An antibody Fv against human ARHGEF33

The starting design is an antibody Fv that sits across a mostly helical face of human Rho guanine nucleotide exchange factor 33 (ARHGEF33) and reaches an adjoining loop. Every structure here is a computed model, and every outcome is a prediction, not a measurement.

Target: KRQTVALELLESERKYVINISLILKIKATFQGSDGKRNSKERSLFPGSLRYLVQQHLDLLHALQERVLKWPRQGVLGDLFLKLTNDENNFLDYYVAYLRDLPECISLVHVVVLKEGDEEIKSDIYTLFFHIVQRIPEYLIHLQNVLKFTEQEHPDYYLLLVCVQRLRVFISHYTLL

Starting design: VH: QVQLVESGGGVVQPGRSLRLSCTASGFTFSWYDMHWVRQAPAKGLEWVADISYDGRVKVYADSVKGRFTFSRDNSQDTLYLQLNSLRPEDTAVYYCARDSDYKTGSEAFDIWGQGTMVTVSS VL: AIRMTQSPSSFSASTGDRVTITCRASMGISNDVAWYQQKSGKAPKFLIYAASTLQSGVPSRFSGSGSGTDFTLTINSLQSEDFATYYCQQYYSAPYTFGQGTRVEIT

Co-folded model of the target and the binder:
């Protein structure tokens, strides 16, 4: 039902946020080293990364509060509507992320191979792509919630708008 | 009742080894990165090591790199710090600390244990 | 490593005083600064993150400010329980370094 699909979304968001925060930890291992190098060198990580991770964390906290205290007519669409609102720069920061990503992947991959040690075992750019894939994943999650939402439910219209916004974004940027 | 409890400290001679443990309770351990921070007698705080929530990324202070090994067992909610080739300058109270990133988005330390004392002397 | 320099090393104050502790980073660290309080024989207590955001449960008399390289912790109207040592810490890059501490003593 709606509550079950909402709990799946919450758990998916929790796993996602915890996993992508690892990128920030890896970034922190290189930032002090850049202080000893030429300051004109390009950043190894997209400039919008910290902003996006914080936005995803804020969404997780809002989902926890909403879903764990699920009211009779639980609403989720308002959270995603706020997130994707034109006044919120969230999707614009995703565009910036996508534009920075190819060069950052190339540079970080080379640095990890040269500076790599026993503690880093995973493919770093798999982590970068988790962020790319998250917008299509939100679309899928919201479509599932909408599937179990009756037309008279207060969440129905909100979810329709969110789904449409995400579809438009994905089509313009060819994320699928 | 979020709690971290360190154990395994003691008095040892230089060149010997100790294994410190830190047991967590009152929160979901596998959601948080964790740290060790030490404090020599009457001195300030020194960060020692960092471990990611799943254990795959580990970072060490230069003063301990190659001698200390940080690990975690998420099934037992426990951290381990293996202290090898101990030196007198490793004498300190060792704290485990929880990274606040999951709660705050900041990589500060929001929960600390009470510490375990390691004394390295002949 | 990024050096964090606190000033003063110690000073004396009376209850009710406004106390300001400064912390300077050896390079720009955005707002990646935390502040901790430590009383003798106890573990540090988390006060502030992101230079200026109060941790839940911390009294409103504590405040933080700054960005880049210069940061301050302010205690507005010092209370008897505030006599302790205060540390700043950067988490911009590993190693995550602390300032040397500032001891606030009763006059």
């Amino acid at each position: 039902k709606r509550q079950t699909v909402a709990l799946e979304l919450l758990e998916s968001e929790r796993k996602y946020v915890i996993n992508i925060s690892l990128i920030l930890k890896i970034k922190a291992t290189f930032q002090g080293s850049d202080g000893k190098r030429n300051s004109k060198e390009r950043s190894l990580f997209p400039g919008s990364l910290r902003y996006l991770v914080q936005q995803h964390l804020d969404l997780l906290h809002a989902l926890q509060e909403r879903v764990l205290k699920w009211p009779r007519q639980g609403v989720l669409g308002d959270l995603f509507l706020k997130l994707t609102n034109d006044e919120n720069n969230f999707l614009d920061y995703y565009v910036a992320y996508l534009r920075d990503l190819p060069e950052c992947i190339s540079l970080v991959h080379v640095v990890v191979l040269k500076e790599g040690d026993e503690e880093i075992k995973s493919d770093i750019y798999t982590l970068f792509f988790h962020i790319v894939q998250r917008i299509p994943e939100y679309l899928i999650h919201l479509q599932n919630v909408l599937k179990f939402t009756e037309q008279e439910h207060p969440d129905y219209y909100l979810l329709l708008v969110c789904v449409q916004r995400l579809r438009v974004f994905i089509s313009h940027y060819t994320l699928l | 009742q979020v709690q971290l409890v360190e154990s395994g400290g003691g008095v040892v001679q230089p060149g010997r080894s100790l294994r410190l443990s830190c047991t967590a309770s009152g929160f979901t351990f596998s959601w948080y990165d964790m740290h060790w921070v030490r404090q020599a007698p009457a001195k300030g705080l020194e960060w020692v090591a960092d471990i990611s929530y799943d254990g795959r990324v580990k970072v060490y202070a230069d003063s301990v790199k190659g001698r200390f090994t940080f690990s975690r067992d998420n099934s037992q909610d426990t951290l381990y710090l293996q202290l090898n080739s101990l030196r007198p300058e490793d004498t300190a109270v060792y704290y485990c600390a929880r990274d606040s990133d999951y709660k705050t988005g900041s990589e500060a330390f929001d929960i600390w244990g009470q510490g375990t004392m390691v004394t390295v002397s002949s | 490593a990024i050096r964090m320099t606190q000033s003063p090393s110690s000073f004396s104050a009376s209850t009710g005083d406004r106390v300001t502790i400064t912390c300077r980073a050896s390079m720009g660290i955005s707002n990646d600064v935390a502040w901790y309080q430590q009383k003798s024989g106890k573990a540090p207590k988390f006060l502030i993150y992101a230079a200026s955001t109060l941790q839940s449960g911390v009294p409103s008399r504590f405040s933080g400010s700054g960005s880049g390289t210069d940061f301050t912790l302010t205690i507005n109207s010092l209370q008897s329980e505030d006599f302790a040592t205060y540390y700043c810490q950067q988490y911009y890059s590993a190693p995550y370094t602390f300032g040397q501490g500032t001891r606030v003593e009763i006059t």

Binder residues carry H: or L: for the heavy or light chain, and target residues have no prefix. Numbering is sequential along each chain, not by an antibody scheme.

H:Asp33 and H:Asp50 form salt bridges with Lys25, while H:Trp31, H:Tyr53 and H:Tyr102 gather around Ile18. The light chain meets Ala28, Gln31 and Arg50. Each candidate is made from the incumbent, the best design so far, and compared with it.

L:Ala94 shares a backbone hydrogen bond with Ala28. What happens on mutating L:alanine 94 to tryptophan? The candidate is far inferior by the score, and the model cannot place it reliably. The double ring may be too large for this spot.

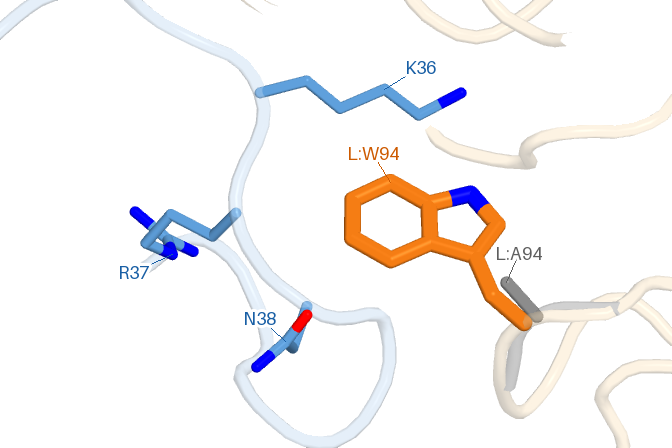
L:alanine 94 to tryptophan near Lys36, Arg37 and Asn38, with the old binder overlaid on the new pose, the old side chain gray, the new one orange and target residues blue. In every panel, a dashed line is a polar contact in that particular model; the discussion ignores those that don't recur across predictions.

What about L:alanine 94 to phenylalanine, at the same contact with Ala28? This is superior by the score and becomes the incumbent. The backbone bond survives, and the ring lies against Lys25, Ala28 and Thr29, though H:Val59 loses Thr29. A single ring apparently fills space that alanine leaves empty and tryptophan overfills.

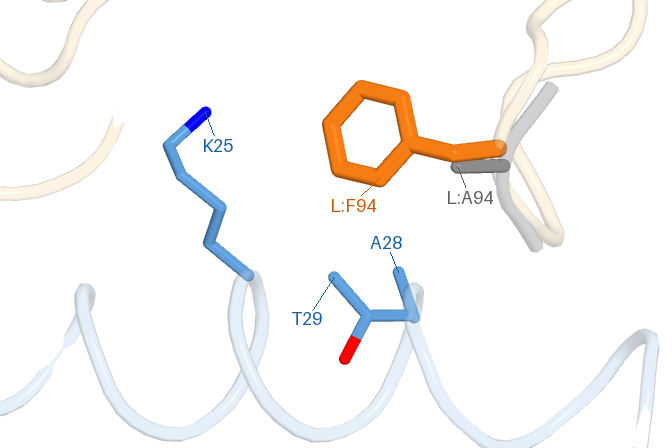
L:alanine 94 to phenylalanine, with Lys25, Ala28 and Thr29.

H:Asp50 pairs with Lys25, which H:Val57 now also touches. How do H:aspartate 50 to tyrosine and H:valine 57 to aspartate fare together? By the score they are far inferior, with no dependable pose. Losing the salt bridge is a plausible cause, but neither mutation is tested alone.

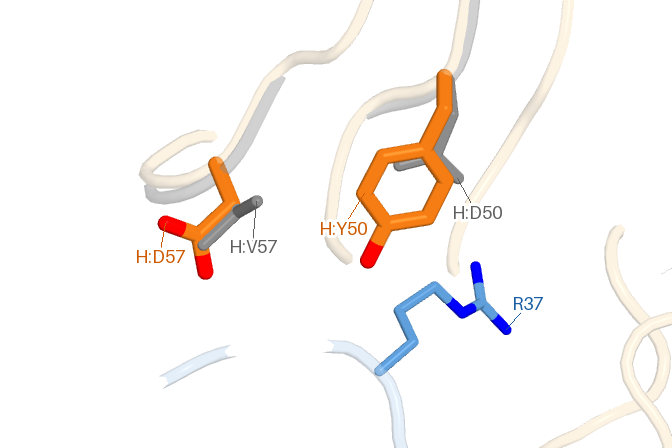
H:aspartate 50 to tyrosine and H:valine 57 to aspartate, overlaid near Arg37.

L:Asp32 forms a salt bridge with Arg50, and L:Tyr92 rests on Gln31 and bonds to it through the backbone. What follows from L:aspartate 32 to tyrosine with L:tyrosine 92 to lysine? The pair is far inferior by the score, and its placement is uncertain. Removing an acid and adding a base may be unfavorable near Arg50.

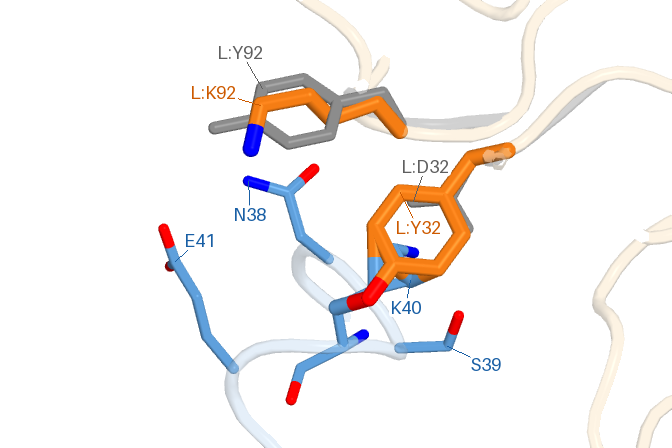
L:aspartate 32 to tyrosine and L:tyrosine 92 to lysine, overlaid near Asn38, Ser39, Lys40 and Glu41.

What if the acids paired with Lys25 and Arg50 change, H:aspartate 33 to glutamate and L:aspartate 32 to asparagine? The result is inferior by the score. H:Glu33 only grazes Lys25, and L:Asn32 finds no lasting partner. The loss of both salt bridges probably outweighs the backbone bonds gained elsewhere.

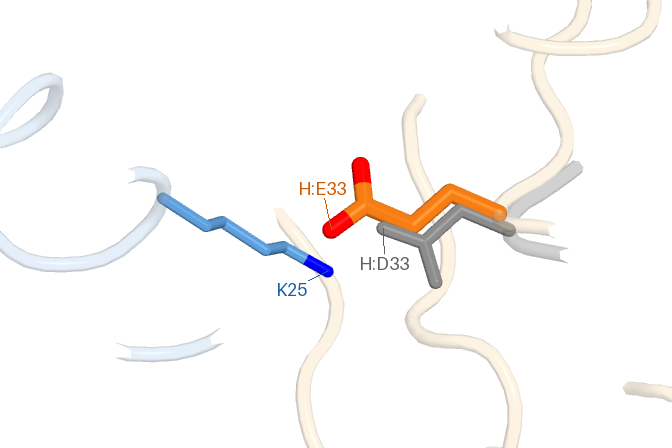
H:aspartate 33 to glutamate, with Lys25.

H:Lys103 scarcely reaches His61, and L:Asp32 still pairs with Arg50. How does H:lysine 103 to glutamate do alongside L:aspartate 32 to histidine? Superior by the score, this candidate takes over as incumbent. L:His32 lies against Arg50, so a salt bridge from this position is dispensable. H:Glu103 remains at the fringe of His61, and the contacts do not reveal which mutation helps.

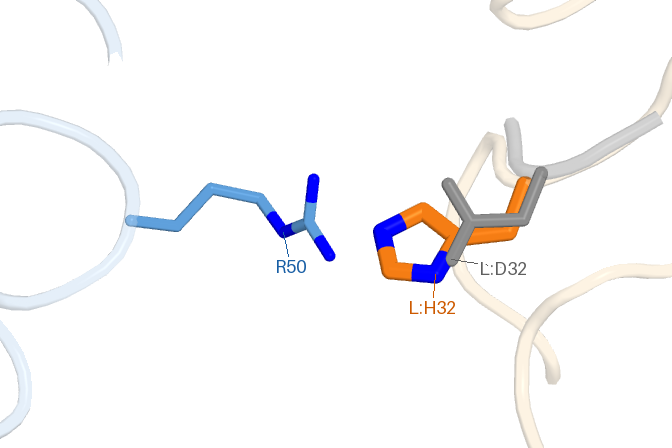
L:aspartate 32 to histidine, with Arg50.

H:Asp33 pairs with Lys25, H:Val57 touches Leu22, and L:Met27 has no consistent contact. What comes of H:aspartate 33 to tryptophan, H:valine 57 to tyrosine and L:methionine 27 to glutamate? The combination is superior by the score, and all three are carried forward. H:Trp33 covers Leu22 and Lys25 and hydrogen bonds to Ser21. H:Tyr57 keeps Leu22 and bonds to Asp123, while L:Glu27 meets Gly32 and bonds to Ser33. Lys25 loses its bridge to H:Asp50 but gains one to H:Asp101. Broader coverage of helix and loop likely explains the shared gain.

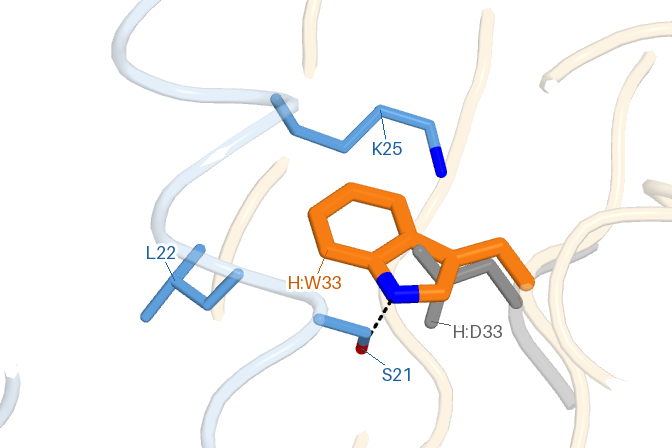
H:aspartate 33 to tryptophan, with Ser21, Leu22 and Lys25.

H:Arg56 has no stable partner, whereas H:Tyr57 holds Leu22 and Asp123, and L:Glu27 holds the loop. Where do H:arginine 56 to threonine, H:tyrosine 57 to valine and L:glutamate 27 to methionine lead? To a candidate far inferior by the score, with no trustworthy pose. Valine and methionine served in earlier incumbents, so their effect may depend on other residues, such as H:Trp33.

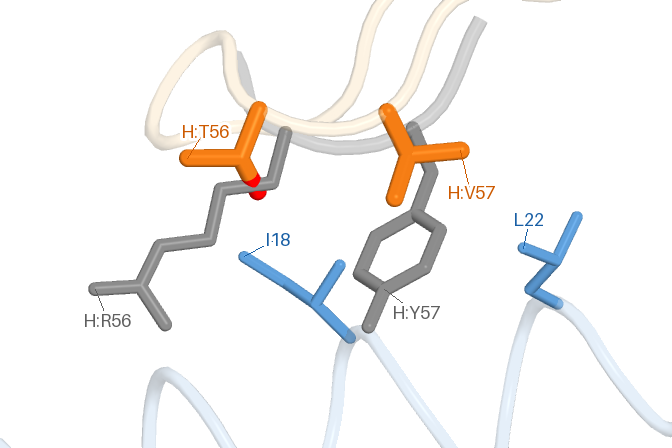
H:tyrosine 57 to valine and H:arginine 56 to threonine, overlaid near Ile18 and Leu22.

Suppose H:tyrosine 57 to valine and L:glutamate 27 to methionine come instead with L:tyrosine 92 to lysine, at the Gln31 contact. What then? This too is far inferior by the score and cannot be placed with confidence. Both candidates bearing L:Lys92 fare badly, though neither isolates it.

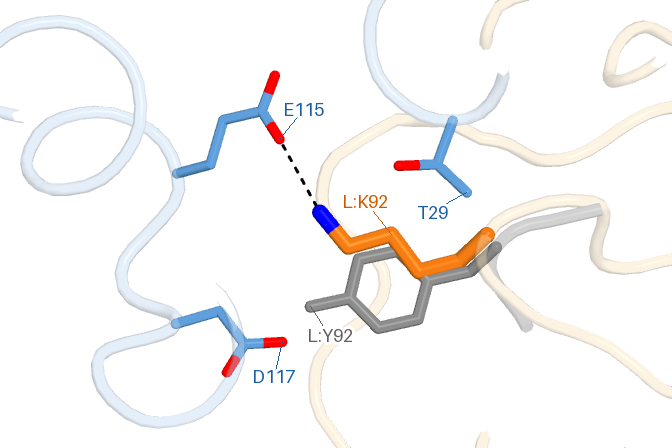
L:tyrosine 92 to lysine, overlaid near Thr29, Glu115 and Asp117.

H:Asp101 forms a salt bridge with Lys25. What does H:aspartate 101 to tryptophan do? It is about level by the score, so the incumbent stays. The ring spreads over Val17, Ser21, Leu24, Val53 and Leu57, and H:Asp50 regains Lys25, but L:His32 loses a hydrogen bond to Arg50. Gains and losses may cancel.

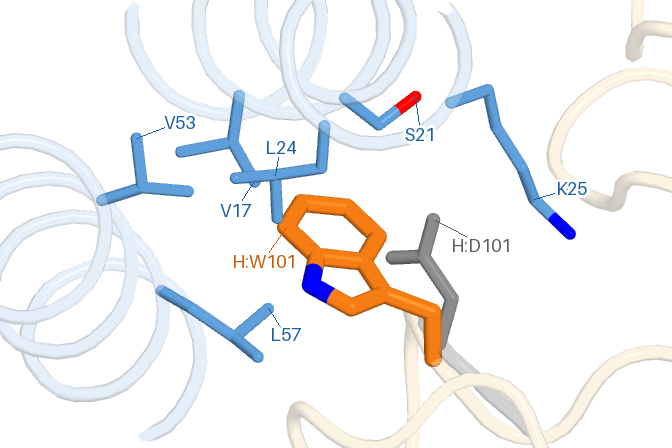
H:aspartate 101 to tryptophan, with Val17, Ser21, Leu24, Lys25, Val53 and Leu57.

How about H:tyrosine 57 to valine, beside Leu22 and Asp123, with L:glutamate 27 to alanine, beside Gly32 and Ser33? By the score this is far inferior, and the pose is unreliable. With nothing else changed, at least one of the replaced side chains appears important.

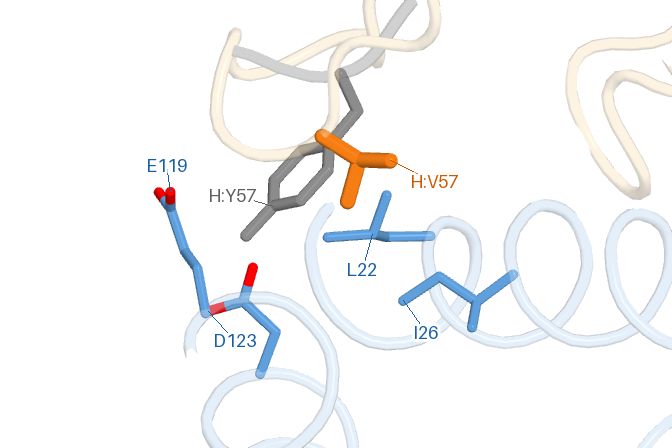
H:tyrosine 57 to valine, with Leu22, Ile26, Glu119 and Asp123.

H:Asp99 also pairs with Lys25. What happens when H:aspartate 99 to glutamate joins H:tyrosine 57 to valine and L:glutamate 27 to methionine? The candidate is far inferior by the score, again without a convincing pose. That says little about H:Glu99, since its companions also fare badly without it.

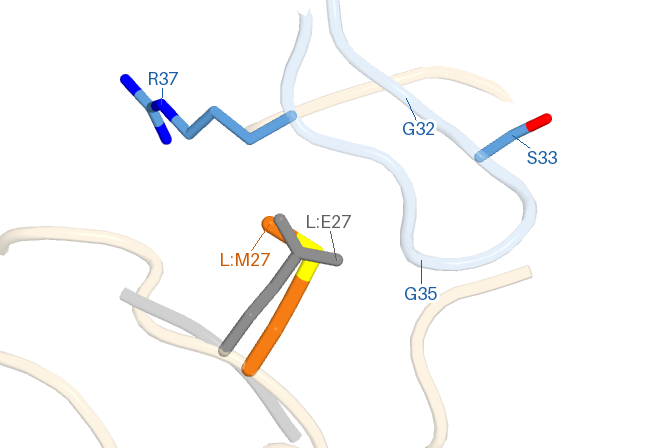
L:glutamate 27 to methionine, with Gly32, Ser33, Gly35 and Arg37.

H:Asp101 still bridges to Lys25 in the incumbent. What of H:aspartate 101 to phenylalanine? It is slightly superior by the score and is kept. The ring settles against Val17, Ser21, Leu24 and Val53. Lys25 recovers H:Asp50 and gains a hydrogen bond with L:Tyr96, while H:Tyr53 bonds to Asn19. Phenylalanine seems to cover this largely nonpolar patch without the disturbance at Arg50 seen with tryptophan.

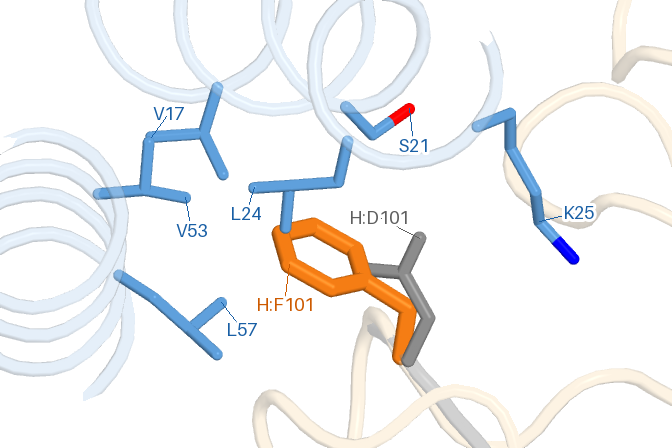
H:aspartate 101 to phenylalanine, with Val17, Ser21, Leu24, Lys25, Val53 and Leu57.

H:Thr104 brushes Gln54 and Leu57, and the backbone of H:Gly105 bonds to Arg50. How do H:threonine 104 to asparagine and H:glycine 105 to glutamine compare? They are inferior by the score. H:Asn104 hardly reaches Leu57, and H:Gln105 leans on Gln54. Arg50 loses its hydrogen bonds to both that backbone and L:His32, which may explain the decline.

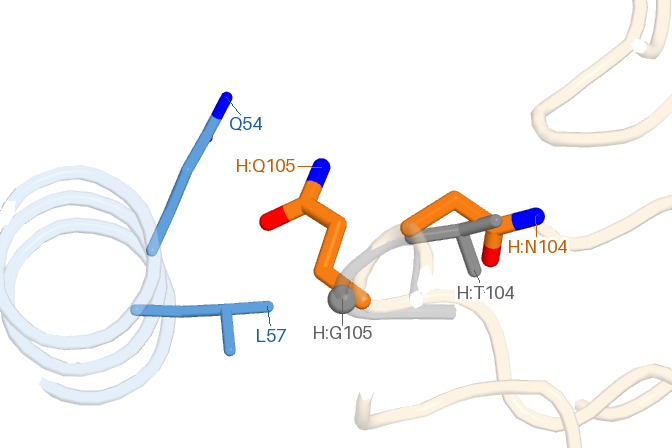
H:threonine 104 to asparagine and H:glycine 105 to glutamine, with Gln54 and Leu57.

And H:glycine 105 to valine alone, at that same backbone bond to Arg50? This candidate is inferior by the score. Valine touches Arg50, Val53, Gln54 and Leu57, yet the backbone bond is gone. Glycine probably permits a loop shape worth more than the added packing.

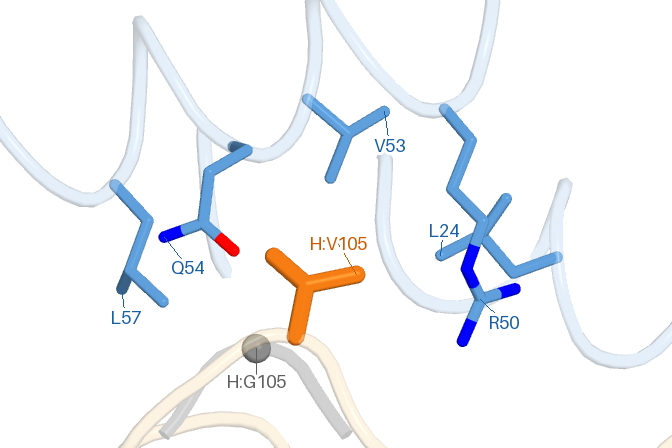
H:glycine 105 to valine, with Leu24, Arg50, Val53, Gln54 and Leu57.

L:His32 lies against Arg50 and hydrogen bonds to it. What does L:histidine 32 to tryptophan bring? The two are roughly tied by the score, and the incumbent remains. Tryptophan touches both Gln31 and Arg50 but lacks the hydrogen bond, and H:Arg56 gains a salt bridge with Asp123. It appears to be an even trade.

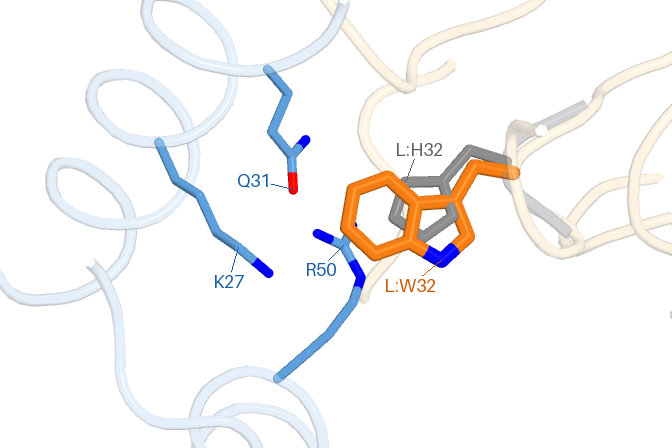
L:histidine 32 to tryptophan, with Lys27, Gln31 and Arg50.

The best design overall carries H:Trp33, H:Tyr57, H:Phe101, H:Glu103, L:Glu27, L:His32 and L:Phe94. It is far superior to the start by the score, and its interface is modeled with confidence.

Final design: VH: QVQLVESGGGVVQPGRSLRLSCTASGFTFSWYWMHWVRQAPAKGLEWVADISYDGRYKVYADSVKGRFTFSRDNSQDTLYLQLNSLRPEDTAVYYCARDSFYETGSEAFDIWGQGTMVTVSS VL: AIRMTQSPSSFSASTGDRVTITCRASEGISNHVAWYQQKSGKAPKFLIYAASTLQSGVPSRFSGSGSGTDFTLTINSLQSEDFATYYCQQYYSFPYTFGQGTRVEIT

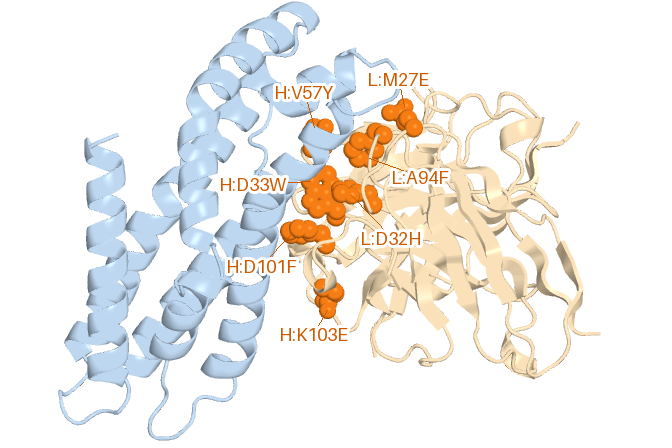
The whole final complex, with the target pale blue, the binder pale orange and side chains that differ from the start as orange spheres.

What, then, does this target want? The predictions favor aromatic side chains along the helix from Arg14 to Thr29: H:Trp31, H:Tyr53 and H:Tyr102 around Ile18, H:Trp33 and H:Tyr57 over Leu22, H:Phe101 by Val17 and Leu24, and L:Phe94 at Ala28. They also favor polar partners for the target's charges. Lys25 takes the acids H:Asp50 and H:Asp99 along with L:Tyr96, while Arg50 takes H:Glu107, L:His32 and the backbone of H:Gly105. At the loop from Gln31 to Ser33, L:Tyr92, L:Ser93 and L:Glu27 supply hydrogen bonds.

The predictions argue against enlarging L:Phe94 to tryptophan, replacing H:Gly105, or giving up H:Tyr57 and L:Glu27 together. H:Tyr50, H:Asp57 and L:Lys92 are suspect, though seen only in combinations. More contact is not enough: at H:101 and L:32, tryptophan touches more of the target without improving predicted binding, and a smaller ring suffices.